Designing a minibinder against a Neisseria animalis PepSY protein

An isoleucine on an exposed strand marks this site on the PepSY domain-containing protein of Neisseria animalis, offering its backbone for strand pairing and its side chain for packing. Charged residues flank it, and a helix lies alongside. The 87-residue binder meets this surface with its first strand and first helix. All structures and outcomes here reflect a model's prediction of the interface, and none was measured.

Target sequence: MAKTKTLMLTGILALFANGTLAADLPAEIYQPAQAQTIKAEKQNDNEFEYKAELPARSISVSALAEKVTAHAQKQGFLSAKSEIKRDEADLEFKRGRQKLDISIDLEANGKIEYQADLDWEDDN

Starting binder: DYDYKIEQLKIVSEKKEGDKTFYEIKAKIVSPDETKEKILKVWSKSMSEALDTMFKILDEGVAKAKKEGDASIIDEAYKAAQEALNQ

Predicted structure:
């Protein structure tokens, strides 16, 4: 059955046909409406990585940073780093033992690369 | 050398109050000879509005400082950006 019995559901190519794995994303990670998913997978028991591209005409670096920040705050994260350049942003949020790292880069090809890395530490 | 550029804007703090948010944003502007940093204290309805307004006004100041060979224009640009957002 297509629901697959494995923990590696995010590797199914048919799920990438429309560029969406929204059903598989942790709630902590903002998924932009016009994003084409490149990567959405658990790296290990304590880390999830999301990577996507957006057309630069659809949103600016600063506007995306704002939406990501608003989403993280709604999820209860506190901002730990917000460094904004004209063509890139580097954001960090923390909630208890969870850390959410965001990278936003405007590329020369007219696309924005958006990466979110959700990490959580074991107690002790 | 008056070849200034905006290195980064860093949001140091934010506090939401009703329809506006108070931001402290450190603006780092660099040239080959010096680094200028100033924390602007601004009210804005959104993060992107604050950032976009600061980039616009500071870009204009950087360009003018380079064209006129006058570093004090950078200081004027910091003031103008803060005043524009707090109007």
């Amino acid at each position: 059955m297509a629901k697959t019995k494995t923990l590696m559901l995010t590797g199914i190519l048919a799920l990438f046909a429309n560029g969406t794995l929204a059903a598989d994303l942790p709630a902590e990670i903002y998924q932009p409406a016009q994003a084409q998913t490149i990567k959405a997978e658990k790296q290990n028991d304590n880390e999830f990585e999301y990577k996507a591209e957006l057309p630069a005409r659809s949103i600016s670096v600063s506007a995306l940073a704002e939406k990501v920040t608003a989403h993280a705050q709604k999820q209860g994260f506190l901002s730990a780093k917000s460094e904004i350049k004209r063509d890139e942003a580097d954001l960090e949020f923390k909630r208890g033992r969870q850390k959410l790292d965001i990278s936003i880069d405007l590329e020369a090809n007219g696309k924005i690369e958006y990466q979110a890395d959700l990490d959580w530490e074991d107690d002790n | 050398d008056y070849d200034y550029k905006i290195e980064q804007l860093k949001i140091v703090s934010e506090k939401k109050e009703g329809d506006k948010t108070f931001y402290e944003i450190k603006a780092k502007i660099v040239s080959p000879d010096e680094t200028k940093e100033k924390i602007l204290k601004v009210w804005s309805k959104s993060m992107s509005e604050a950032l976009d307004t600061m980039f616009k006004i500071l870009d204009e100041g950087v360009a003018k400082a380079k064209k006129e060979g006058d570093a004090s224009i950078i200081d004027e640009a910091y003031k103008a950006a803060q005043e524009a957002l707090n109007q």

Each variant makes one change to the binder and is compared with the baseline, the best design so far.

1. What does Lys10Leu do to the binder's strand, where the lysine forms a salt bridge with target Glu83? The variant ranks lower and is set aside. It cannot be placed on the target with confidence, so the loss of a charged, polar side chain is only a possible cause.

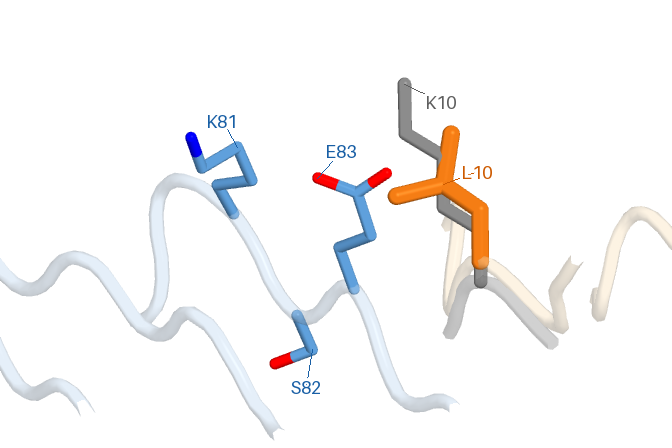
Lys10Leu near target Lys81, Ser82 and Glu83, with the old side chain gray, the new one orange and target residues blue. Dashes in these pictures mark polar contacts in a single prediction; the text goes by what most predictions agree on, which may be fewer bonds.

2. How does Phe55Met fare on the binder's helix, where the ring lies against target Ile84, Lys85 and Arg86? Computed binding goes down sharply, and phenylalanine stays. No reliable bound arrangement emerges. A broad, rigid ring probably covers this patch in a way that a flexible chain cannot.

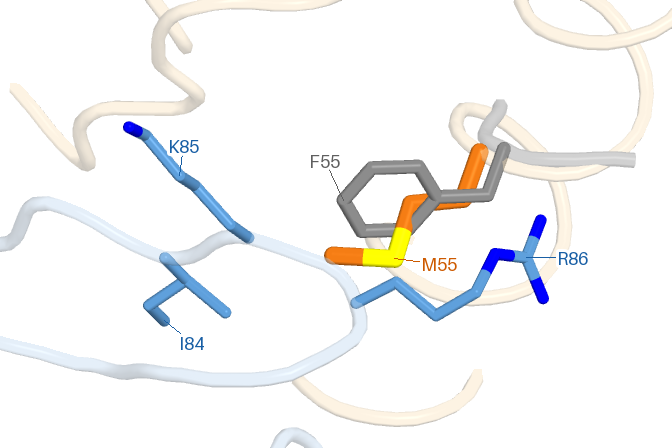
Phe55Met with target Ile84, Lys85 and Arg86.

3. What follows from Gln8Lys, at a strand position that only grazes target Glu83, Ile84 and Lys85? The variant comes out ahead in the prediction and becomes the baseline. Lys8 rests against Glu83 and Lys85 and forms a salt bridge with Glu83. The closer packing of its long side chain may account for the gain.

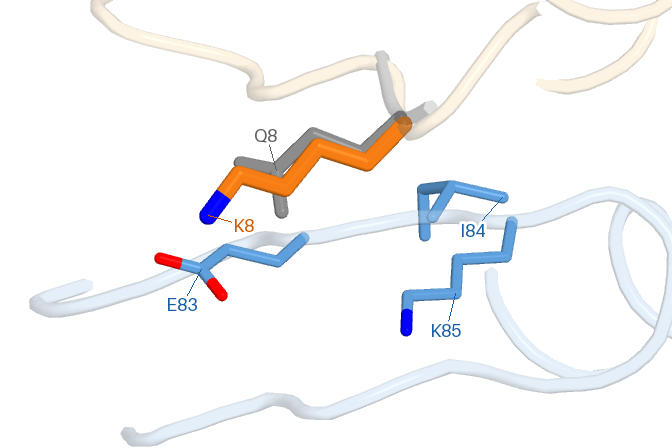
Gln8Lys beside target Glu83, Ile84 and Lys85.

4. What if Lys10Glu reverses the charge of a lysine that now touches target Glu83 without a salt bridge? It outperforms the baseline in silico and is carried forward. Glu10 still contacts Glu83 despite their like charges, so the contacts do not explain the gain. Perhaps binder Lys8, now paired with Glu83, favors an acidic neighbor.

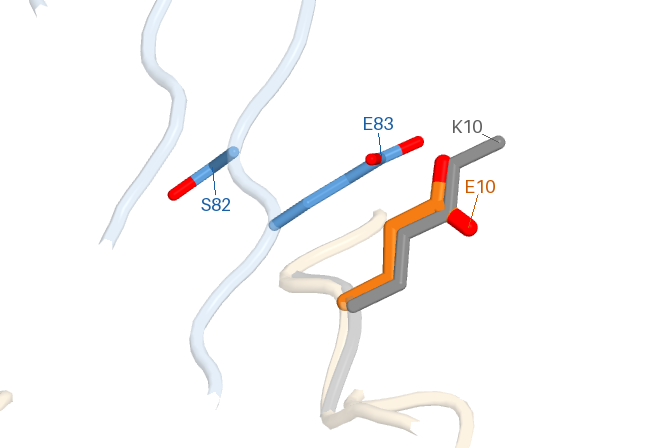
Lys10Glu beside target Ser82 and Glu83.

5. Does Glu7Ala matter, given that this strand glutamate brushes target Lys85? The ranking is essentially unchanged, and the baseline keeps Glu7. Alanine makes similarly faint contact, suggesting that this side chain contributes little to the interface.

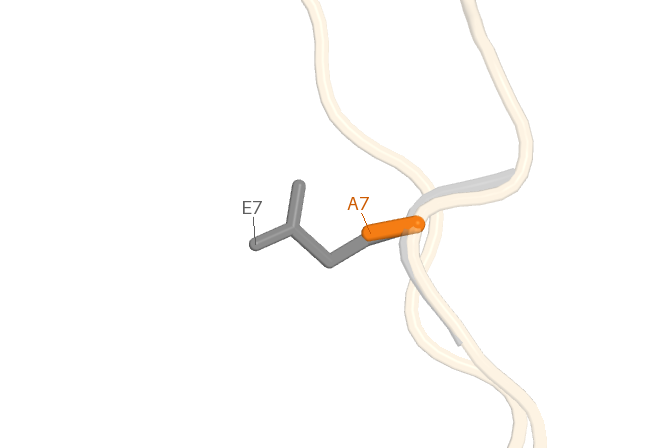
Glu7Ala, with no target residue close enough to be drawn.

6. What happens when Glu14Asn shortens the strand residue that hydrogen-bonds to target Gln73? The change is predicted to destabilize the complex greatly and is dropped. Asn14 hardly reaches Gln73, and a backbone hydrogen bond to target Glu66 shifts from binder Ser48 to Met47. Losing the bond to Gln73 is the likely cost.

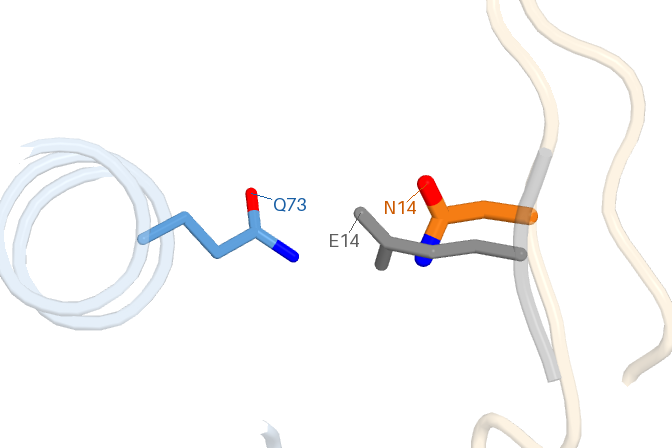
Glu14Asn with target Gln73.

7. How does Phe55Leu affect the helix's contact with target Ile84, Lys85 and Arg86? The variant ranks far lower, so the baseline stands. Leu55 keeps only a light touch on Arg86, and binder Glu10 loses its packing against target Glu83. As with methionine, hydrophobicity alone seems insufficient without the ring's size and shape.

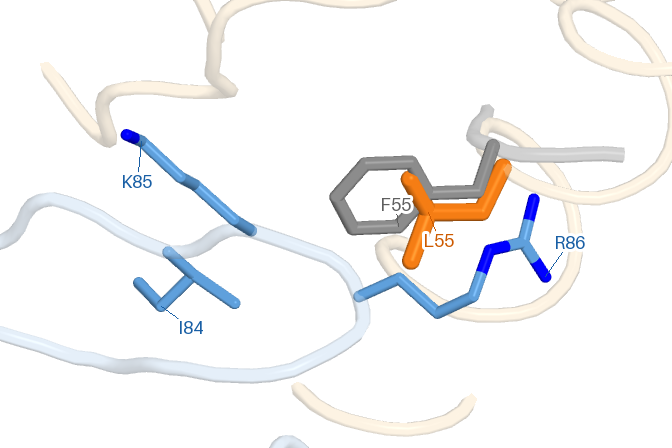
Phe55Leu near target Ile84, Lys85 and Arg86.

8. What comes of Met47Leu, where the methionine stretches from the binder's helix across target Ala65, Glu66 and Thr69? It underperforms in silico and is not kept. Leu47 packs against Glu66 alone, also bonding to it through the backbone. New contacts from binder Ile11 to target Ser82 and binder Ser48 to target Ala63 apparently cannot make up for methionine's reach.

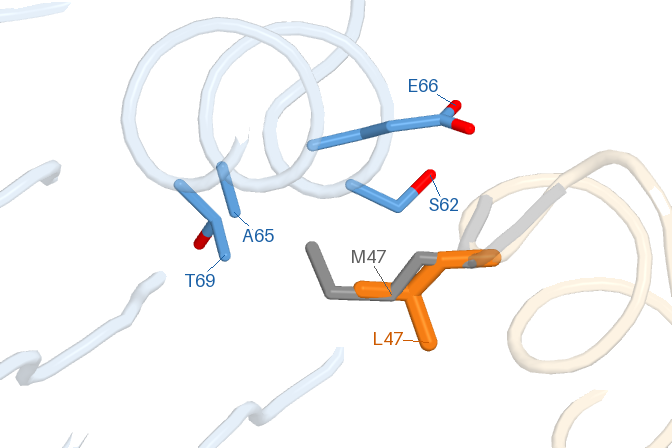
Met47Leu with target Ser62, Ala65, Glu66 and Thr69.

9. What is the effect of Ile11Lys, at a strand residue that shares a backbone hydrogen bond with target Ser82? Computed binding goes down steeply, and Ile11 remains. The binder's placement becomes uncertain. Lysine has the same backbone groups, so the isoleucine side chain may help hold the strand in position for pairing.

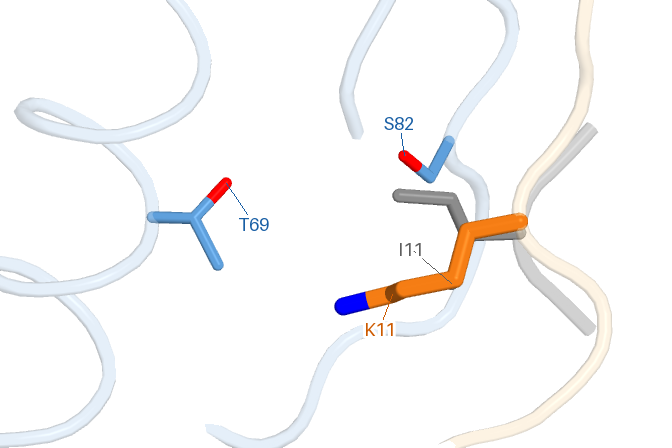
Ile11Lys near target Thr69 and Ser82.

10. And Ser48Lys, replacing a helix serine that touches target Ser62 and Glu66 and bonds to Glu66 through both backbone and side chain? This change is predicted to stabilize the complex and joins the baseline. Lys48 lies against target Ser62 and Ala63 and keeps the backbone bond, while binder Met47 gains its own backbone bond to Glu66. The helix may seat better, and a positive charge plausibly suits the nearby glutamate.

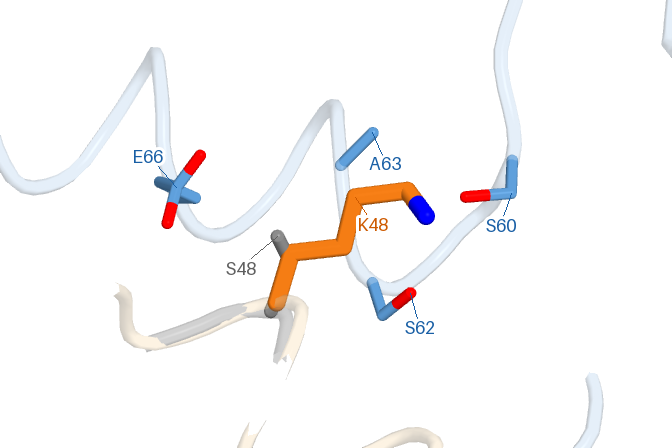
Ser48Lys among target Ser60, Ser62, Ala63 and Glu66.

11. What does Ile11Val do by trimming one carbon from the residue paired with target Ser82? The variant comes out far behind in the prediction and is discarded. It yields no dependable complex to inspect. Valine suits strands well, so isoleucine's extra bulk probably matters, though its backbone contact does not reveal why.

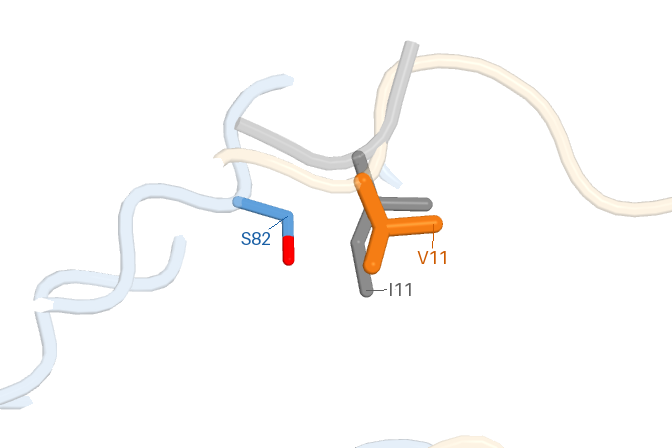
Ile11Val laid onto the earlier design's pose, with target Ser82.

12. How does Glu14Gln fare, keeping the length but removing the charge of target Gln73's hydrogen-bond partner? It underperforms by a wide margin in silico, and Glu14 stays. Gln14 only skims target Thr69 and Gln73. Since neither amide keeps the bond, the carboxylate, a stronger acceptor, appears to be what counts.

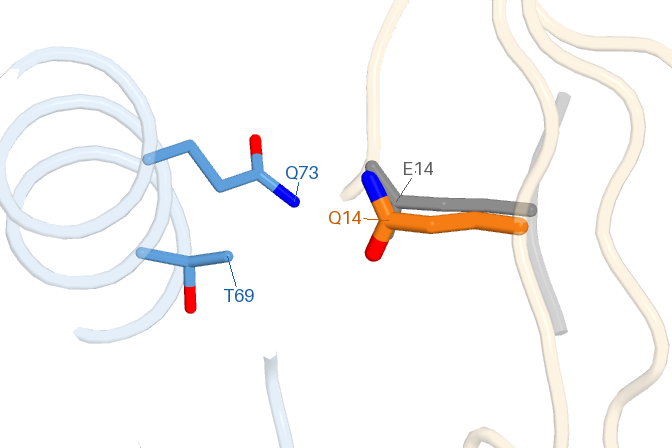
Glu14Gln near target Thr69 and Gln73.

13. What if Lys8Glu replaces the strand lysine that lies along target Lys85 and pairs with Glu83? The variant ranks lower and is left behind. Glu8 still meets Lys85 but no longer packs against Glu83, whose negative charge is close by. Repulsion and lost packing probably both contribute.

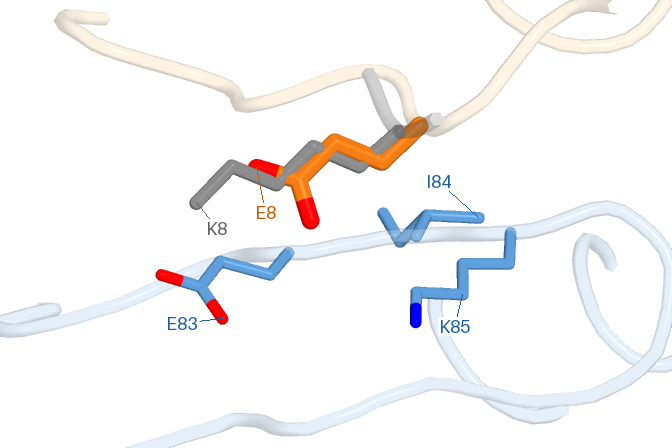
Lys8Glu with target Glu83, Ile84 and Lys85.

14. Where does Ile11Gln lead, putting a neutral polar side chain on the residue bonded to target Ser82's backbone? It is predicted to destabilize the complex severely, so isoleucine is retained. Again the model cannot settle on a placement. Together with lysine and valine, this suggests a need for both hydrophobic character and sufficient size.

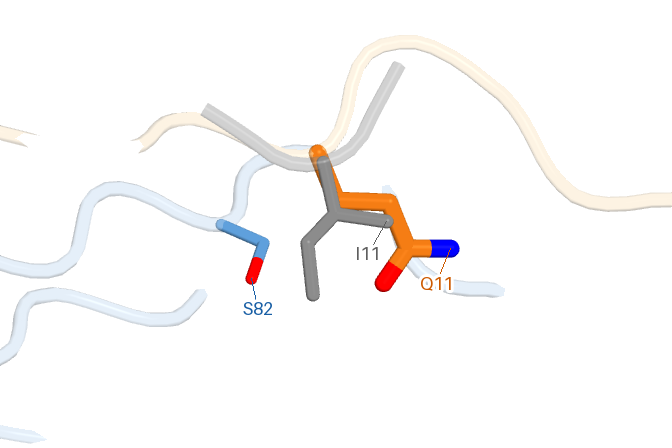
Ile11Gln beside target Ser82.

15. What happens when Lys8Met removes the charge from the residue that bridges to target Glu83 and touches Lys85? Computed binding stays about level, and the baseline keeps Lys8. Met8 packs against both target residues without a salt bridge, which implies that packing matters more here than positive charge.

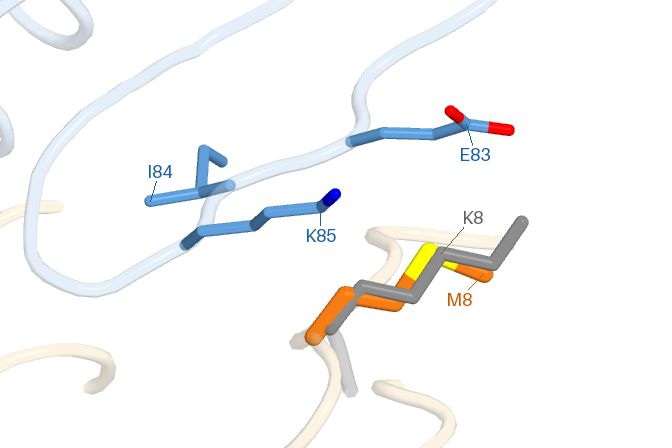
Lys8Met near target Glu83, Ile84 and Lys85.

16. How does Leu51Ile play out, moving the branch point of a helix residue that touches target Ser62 and Ile84? The variant ranks higher and is adopted. Ile51 keeps both partners, and binder Met47 gains contact with target Ala65. A subtle adjustment in how the helices fit together may be responsible.

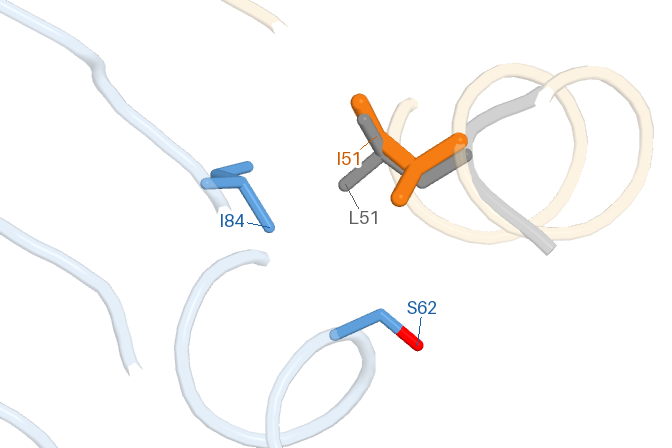
Leu51Ile with target Ser62 and Ile84.

The best design overall carries Gln8Lys, Lys10Glu, Ser48Lys and Leu51Ile. It ranks far higher than the start, and its interface is predicted with confidence.

Final binder: DYDYKIEKLEIVSEKKEGDKTFYEIKAKIVSPDETKEKILKVWSKSMKEAIDTMFKILDEGVAKAKKEGDASIIDEAYKAAQEALNQ

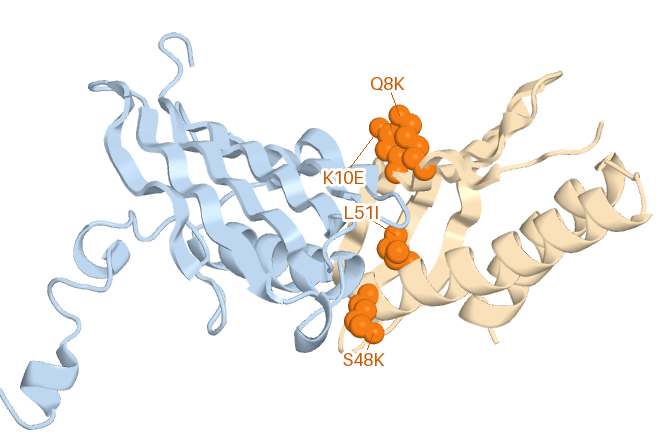
The whole final complex, with the target pale blue, the binder pale orange and side chains that differ from the start as orange spheres.

What does this target want from a binder? The predictions favor a strand that pairs with the target's own, through backbone bonds from binder Leu9 to target Ile84 and binder Ile11 to target Ser82. On that strand they prefer isoleucine at 11, glutamate at 14 to meet target Gln73, and a long side chain such as lysine or methionine at 8. With Lys8 present, glutamate is preferred to lysine at 10, while position 7 tolerates alanine.

On the binder's helix, they favor Met47 and Lys48 around target Glu66, Ile51 against target Ser62 and Ile84, and the Phe55 ring across target Ile84 to Arg86. Binder Ser46, Asp52 and Asp59 add polar links to target Glu66, Ser62 and Arg86, respectively, though no variant tests them.

The largest predicted losses come from replacing binder Ile11, Glu14 or Phe55, even with similar residues. The predictions also advise against glutamate at 8, leucine at 47 and, at least in the starting design, leucine at 10.